A minibinder for a nuclear transport factor 2 family protein

A methionine on one of the target's strands offers both a flexible, hydrophobic side chain and a backbone available for hydrogen bonding. The target is a nuclear transport factor 2 family protein from Bacteroidota, and the binder has 78 residues. All structures and mutation effects here come from computer prediction, with nothing measured.

Target sequence: MKKDIPQHKVEDLAIAIIPREKGDTPEAEDLWDTYIINLRDAPIKNVLINSRGYGEINGEKMKTTILRHYFEEIGPLHIAKIEPIQTKLFQITNEYWVSFSFDGYMYDKKYVFVRGSISEENFTTIPFINKKGVMIR

Starting binder: SAASRFSLRLLAEGDDPAGPRLSLSPATVREIAEALRRRIRSSAGGERERRREVAREPRRVGLDPENQRLFLEVLLAN

Co-folded model of the target and the binder:
């Protein structure tokens, strides 16, 4: 019994931002979607997500609303949609603070998409969905 | 759920940055607080770090006042 101290780092959980299919929403504001990805071969429970944006546009400080999401469970090796994101927010920092319980312990990690990082030059293949996007794990 | 309809919006001057509170059951709140308490107890952090974590979690998740009280009672129990 050598596991009385839970691991501090969260390594099997990712946040991804994925462009929408062409022609889905002809709105003036382009929308992408944000996802949470359980890369662990076991479920996580009581997943809490706090999202917000902050930074500067044209020399003026900007902040967004704060959105909150709860998933009772995210299954093993599974991707779940969090919320849409307006592409005009890619000019500021977008932060996702996630907590979850696993094996009776609460873990948390902050995922920071710094301004300008959500772009095609940073695309990678996103697990469990046949699409590309920007991912932090 | 209507999951994809809401996105972050830029705030105008004077707008409240706080978003909607989560409506979690007391049973869920208790389970979360117990999991956090176990994490704090197994950590090498000091009393100041423990207090910081306690203050941060209910506000971050946006619990209503009744559930914030429950959360703290469970978290600080012996």
């Amino acid at each position: 019994m050598k596991k009385d101290i839970p691991q501090h780092k969260v390594e099997d959980l990712a946040i991804a931002i994925i462009p929408r299919e062409k022609g889905d929403t002809p709105e003036a504001e382009d929308l992408w979607d944000t996802y949470i990805i359980n890369l662990r071969d076991a479920p996580i429970k009581n997943v809490l997500i706090n999202s917000r944006g902050y930074g500067e546009i044209n020399g003026e400080k900007m902040k967004t609303t704060i959105l909150r999401h709860y998933f009772e469970e995210i299954g093993p090796l599974h991707i779940a949609k969090i919320e849409p994101i307006q592409t005009k927010l890619f000019q500021i920092t977008n932060e996702y603070w996630v907590s979850f319980s696993f094996d009776g312990y609460m873990y948390d990690k902050k995922y920071v998409f710094v301004r300008g990082s959500i772009s095609e030059e940073n695309f990678t293949t996103i697990p469990f969905i046949n699409k590309k996007g920007v991912m932090i794990r | 759920s209507a999951a994809s309809r809401f996105s972050l919006r830029l705030l105008a001057e004077g707008d409240d940055p706080a978003g909607p509170r989560l409506s979690l059951s007391p049973a869920t709140v208790r389970e979360i607080a117990e999991a956090l308490r176990r994490r704090i107890r197994s950590s090498a952090g000091g009393e100041r770090e423990r207090r910081r974590e306690v203050a941060r979690e209910p506000r971050r998740v946006g619990l209503d006042p009744e559930n914030q009280r429950l959360f703290l009672e469970v978290l600080l129990a012996n």

The methionine is target M106, which lies against the binder's second helix. Every mutation is in the binder, and each variant is built on and compared with the working design, the best so far.

Binder L11 pairs its backbone with target K63 and touches T64 and T65, while binder R39 hydrogen-bonds to target H8 and the M106 backbone and rests on Y107. Is L11Y+R39Q tolerated? No, predicted affinity falls sharply, and no reliable complex emerges. Glutamine may be too short to replace arginine, though the bulkier tyrosine could also be responsible.

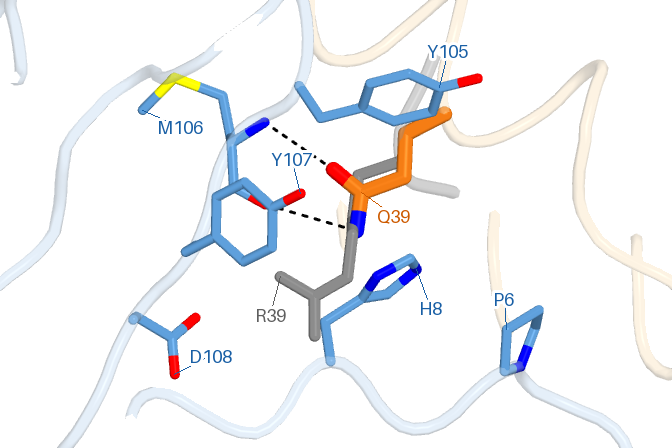
R39Q near target H8, M106 and Y107, with the old side chain gray, the new one orange and target residues blue. These views use one predicted model apiece and draw its polar contacts as dashes; only those that persist from model to model count as bonds in the text.

Binder R9 and P20 make backbone hydrogen bonds to target T65 and R68, respectively, and binder L22 lies against target R68, H69 and Y70. What is the expected effect of R9Q+P20V+L22V? Much weaker binding, with no dependable pose. Losing proline's rigidity or leucine's reach could unsettle this loop.

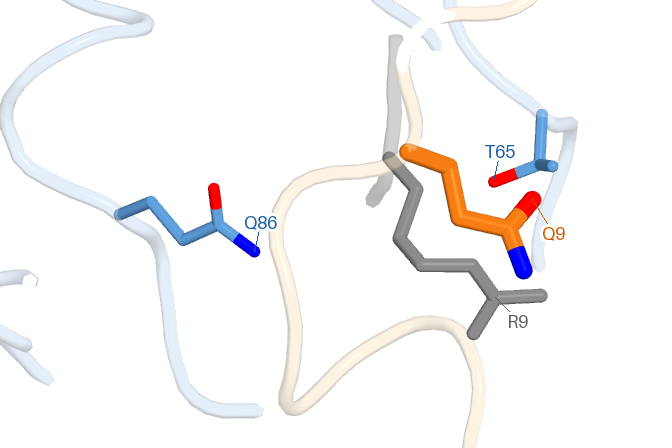
R9Q near target T65 and Q86, overlaid on the earlier pose.

Binder A35 sits against target Y105 and M106, pairing backbones with the latter, and binder R39 bonds nearby. Does A35K+R39Y hurt or help? It is predicted to hurt badly, leaving the binder's placement uncertain. Lysine may crowd a close backbone approach, and tyrosine cannot reproduce arginine's bonding geometry.

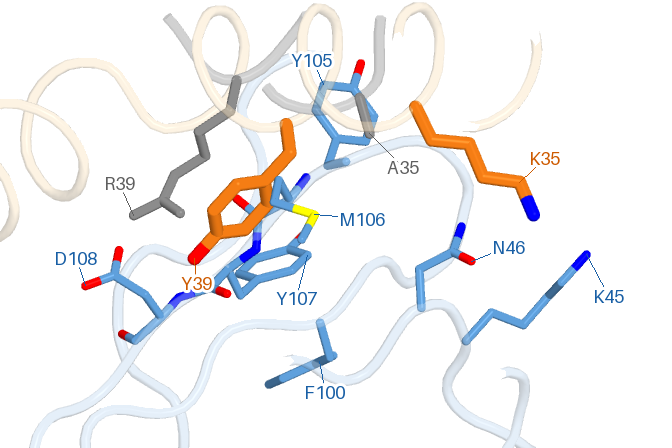
A35K+R39Y near target Y105, M106 and Y107, overlaid on the earlier pose.

Binder L36 touches the target M106 side chain, and binder R39 bonds to its backbone. Is L36V+R39S likely to gain or lose affinity? A large loss is predicted, without a credible pose. Both replacements are shorter and may fail to reach the target.

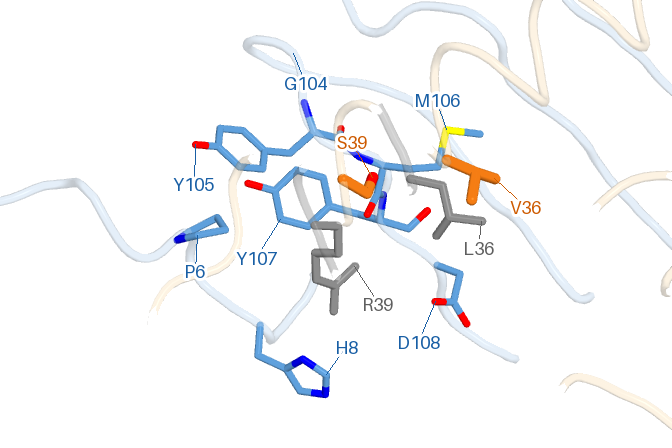
L36V+R39S near target H8 and M106, overlaid on the earlier pose.

Binder S42 rests on target P6, and binder G62 grazes target R68. Would skipping S42A+G62A mean missing a better binder? No, predicted binding declines steeply and no pose is trustworthy. Such light contacts do not explain this, although glycine may allow a loop shape that alanine resists.

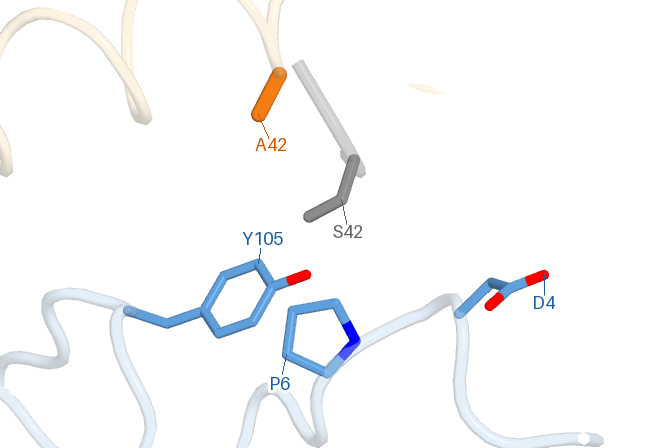
S42A near target P6 and Y105, overlaid on the earlier pose.

Binder P17 pairs its backbone with target I66, while binder S42 contacts target P6. Can the design take P17E+S42F without losing affinity? No, the predicted loss is large. E17 keeps the backbone bond and F42 meets target Y105, but the binder shifts. Its R60 loses target N50 and W97, and its V61 leaves target L48. The large phenyl ring may push the binder out of position.

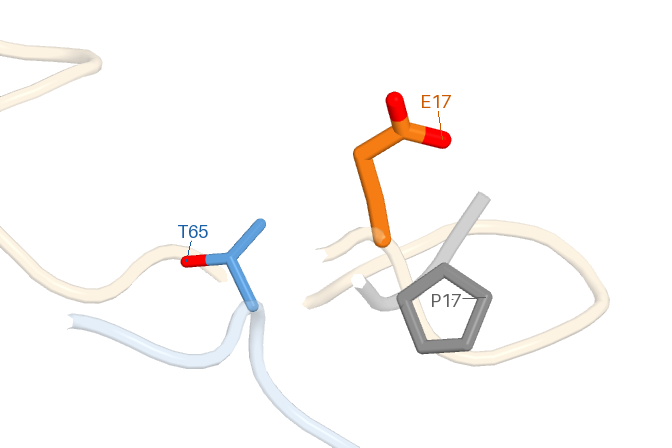
P17E beside target T65.

Binder L36 lies on target M106, and binder S42 on target P6. What should L36Y+S42A do to binding? It is expected to enhance it greatly, and this becomes the working design. Y36 keeps the M106 contact and adds a hydrogen bond to target S99, while A42 only brushes target I5, P6 and Y105. Binder A18 gains a backbone bond to target R68 as binder P17 and G19 lose their bonds. Tyrosine's combination of ring and hydroxyl plausibly explains the gain, though it is not tested alone. S42A is evidently acceptable here, casting suspicion on G62A in the earlier pair.

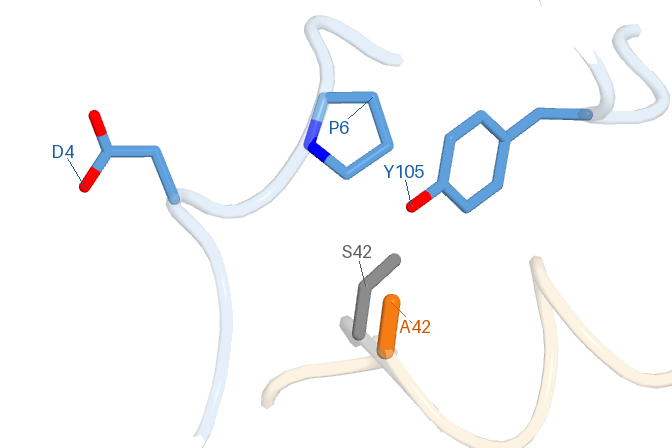
S42A near target D4, P6 and Y105.

Binder F6 and S7 both touch target P84, whereas binder E53 has no lasting target contact. Does F6Y+S7G+E53M help or hurt? It helps in the prediction, and all three mutations join the working design. Y6 lies against target L31 and Q86, G7 skims target L67 and P84, and M53 remains out of contact. Binder A3 gains target L67, while binder E31 loses its salt bridge to target K45. Glycine may let the first helix settle differently, but the credit cannot be divided.

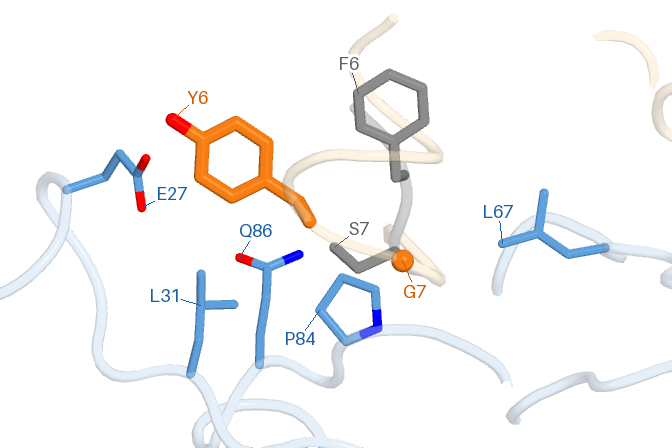
F6Y+S7G near target L31, L67, P84 and Q86, with the old binder overlaid on the new pose.

Binder Y36 engages target S99 and M106, and binder R39 bonds to target H8 and M106. Which way is affinity likely to move with Y36D+R39L? Far downward, with no reliable pose. Aspartate brings charge to a hydrophobic contact and leucine's side chain cannot hydrogen-bond, so either could be costly.

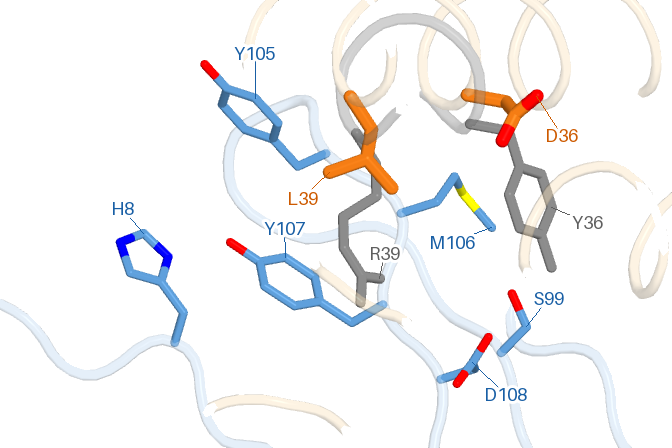
Y36D+R39L near target H8, S99 and M106.

Binder L11 runs along target K63 to T65, and binder A42 brushes target I5, P6 and Y105. Binder R60 contacts target N50 and W97 and forms a salt bridge with D108. Would dropping L11V+A42N+R60Q forfeit an improvement? No, predicted binding declines. N42 gains a hydrogen bond to target Y105, but V11 loses its backbone pairing and Q60 lacks the salt bridge. Binder A3 and Y6 also lose their contacts. These losses probably outweigh the new bonds, including those regained by binder P17 and G19.

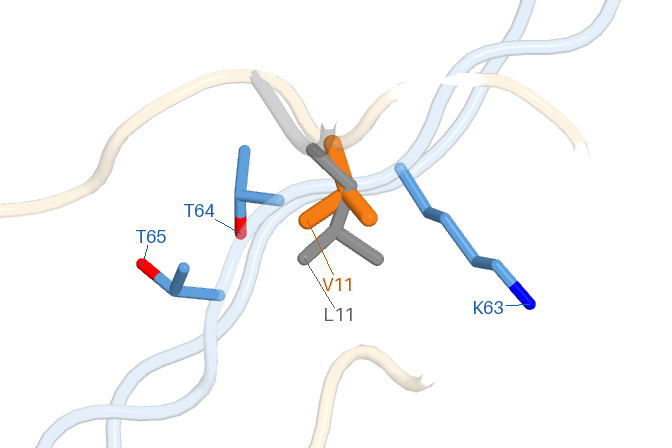
L11V beside target K63, T64 and T65.

Binder R5 grazes target E27, L31 and P84. Binder R38 bonds to the target G104 backbone and touches Y105, and binder R39 bonds to target H8 and M106. Does affinity survive R5S+R38M+R39I? No, it is predicted to fall sharply, and the binder adopts a different pose. S5 meets target L67 and R68, M38 has no stable partner, and I39 merely rests on target M106. Removing the arginines' hydrogen bonds may release the second helix.

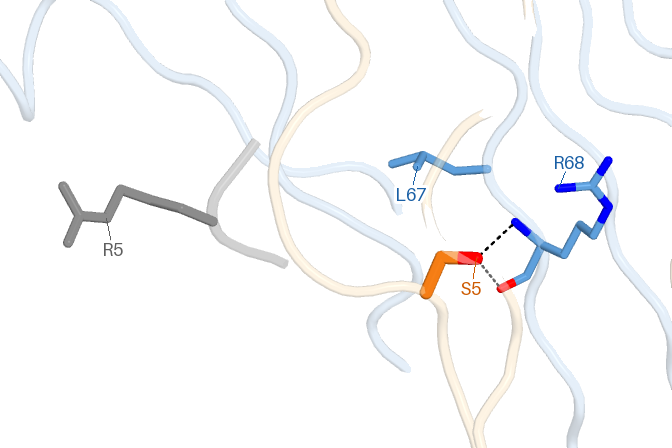
R5S near target L67 and R68, with the old binder overlaid on the new pose.

Binder S4 lightly touches target P84, and binder Y6 contacts target L31 and Q86. What effect is expected from S4K+Y6V? Essentially none, and the working design stays. K4 still only grazes target P84, while V6 keeps Q86 but loses L31. The aromatic ring therefore seems dispensable.

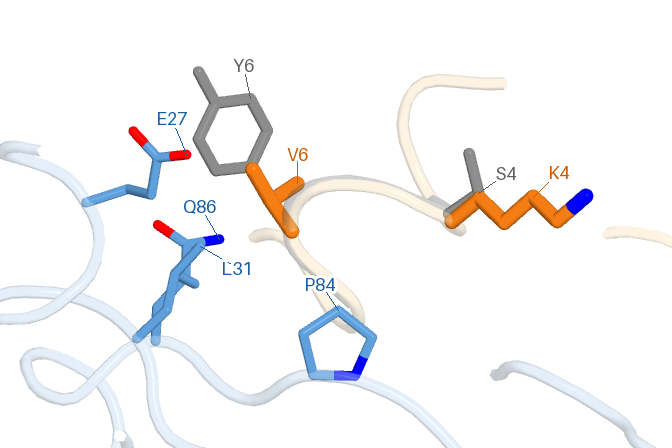
S4K+Y6V near target L31, P84 and Q86.

Binder R9 lies along target T65, bonding through its backbone, and binder L24 rests on target Y70. Does R9D+L24N hurt or help? It hurts predicted binding greatly, and no convincing pose remains. Aspartate is poorly suited to strand-like pairing, and asparagine offers the target's ring less hydrophobic surface, so both are suspects.

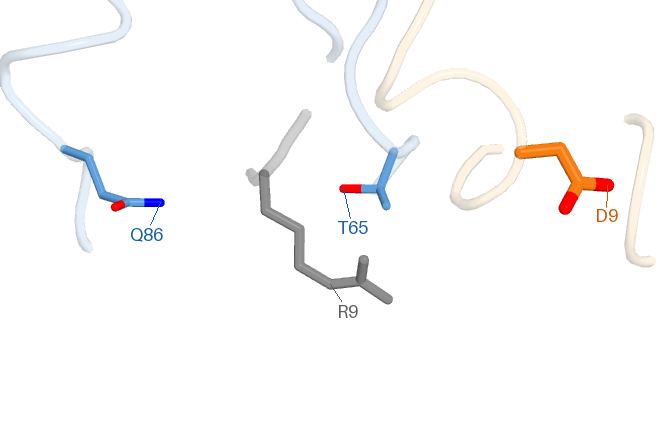
R9D near target T65 and Q86, overlaid on the earlier pose.

Binder Y6 touches target L31 and Q86, binder L24 touches target Y70, and binder R60 contacts target N50, W97 and D108. Is a gain or a loss likely from Y6Q+L24A+R60D? A large predicted loss. Q6 and A24 hold no steady contacts, and the pose shifts, taking binder L8 off target S51 and R52. D60 retains target N50 and W97 but loses the salt bridge. Like-charge repulsion with target D108 and the uncovering of Y70 may both contribute.

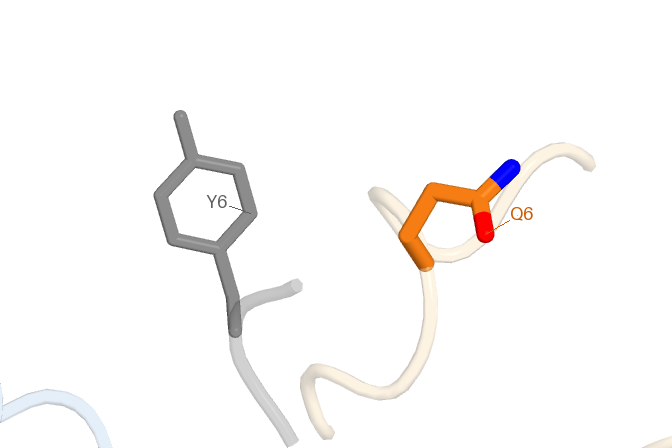
Y6Q, with the old binder overlaid on the new pose and no target residue close enough to draw.

Binder R9 and L11 pair their backbones with target T65 and K63, respectively. Would leaving out R9A+L11R overlook a stronger binder? No, modelled binding is weaker. In a shifted pose, R11 forms a salt bridge with target E83 and hydrogen bonds to R52, N94 and Y96, while A9 only brushes target L67. Both backbone pairings disappear, suggesting that the arginine's new partners do not make up for the original alignment.

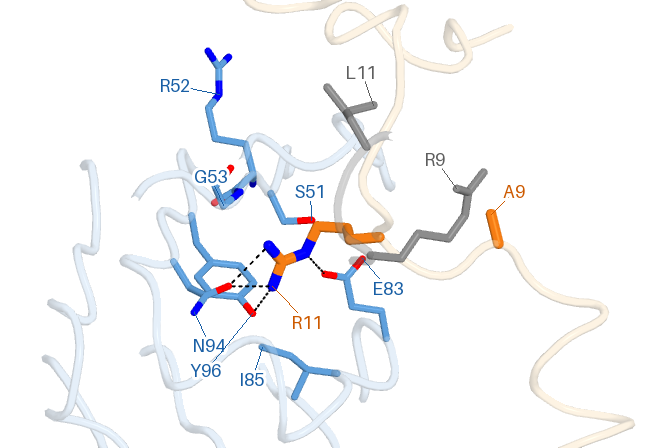
R9A+L11R near target R52, E83, N94 and Y96, with the old binder overlaid on the new pose.

Binder A18 makes a backbone bond to target R68, while binder R37 and G45 have no steady target partners. Is A18E+R37K+G45P tolerated? Yes, with predicted affinity about unchanged, so it is not adopted. E18 keeps its bond and adds a salt bridge to target R68, K37 and P45 stay out of contact, and binder I32 loses target M106. The salt bridge may be worth little in water, or the lost contact may offset it.

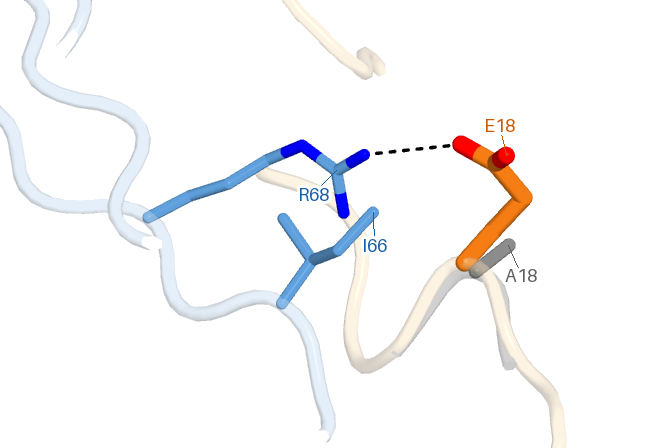
A18E beside target I66 and R68.

Binder Y6 contacts target L31 and Q86, and binder R38 engages target G104 and Y105. What is expected of Y6E+R38Q? Little change in binding, and the working design stands. E6 only skims the target, Q38 keeps Y105 without the G104 bond, and binder I32 trades target M106 for Y70. That bond appears optional, which points toward R39I or R5S in the earlier triple mutant, although methionine at binder position 38 is not cleared.

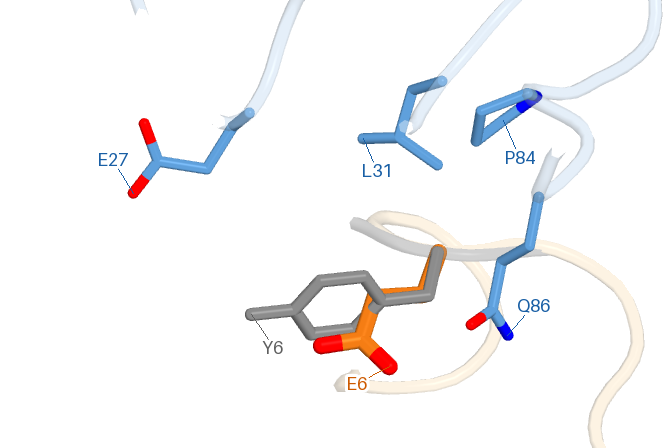
Y6E near target E27, L31, P84 and Q86.

The best design overall carries F6Y+S7G+L36Y+S42A+E53M. It has a confidently modelled interface and is predicted to bind far better than the start.

Final binder: SAASRYGLRLLAEGDDPAGPRLSLSPATVREIAEAYRRRIRASAGGERERRRMVAREPRRVGLDPENQRLFLEVLLAN

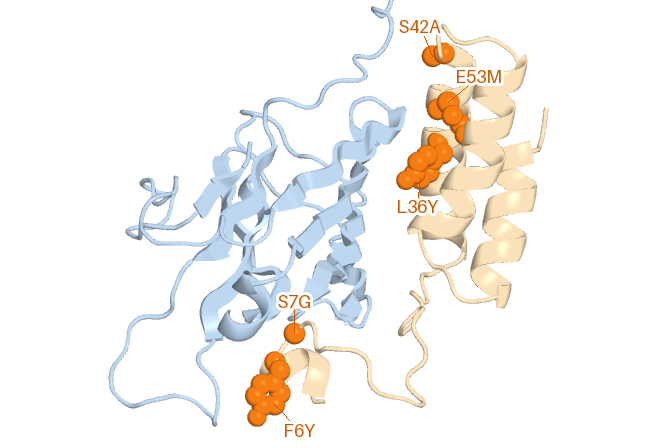
The final complex, with the target pale blue, the binder pale orange and side chains that differ from the start as orange spheres.

The predictions favor a binder whose second helix holds both the side chain and the backbone of target M106. That means a small residue at binder position 35, tyrosine at 36 to reach target S99 as well, arginine at 39 and probably a small residue at 42. Every variant replacing R39 fares much worse, although each carries other mutations too.

They also favor keeping binder L8, R9 and L11 aligned along target K63 to L67, hydrophobic leucines at binder positions 22 and 24 against target R68 and Y70, and a positive side chain at 60 near target D108. Binder positions 4, 6, 18 and 38 appear more forgiving. On this computed evidence, avoid acidic residues at binder positions 9, 36 and 60, replacing the glycine at 62, and new side-chain contacts that come at the cost of backbone pairing.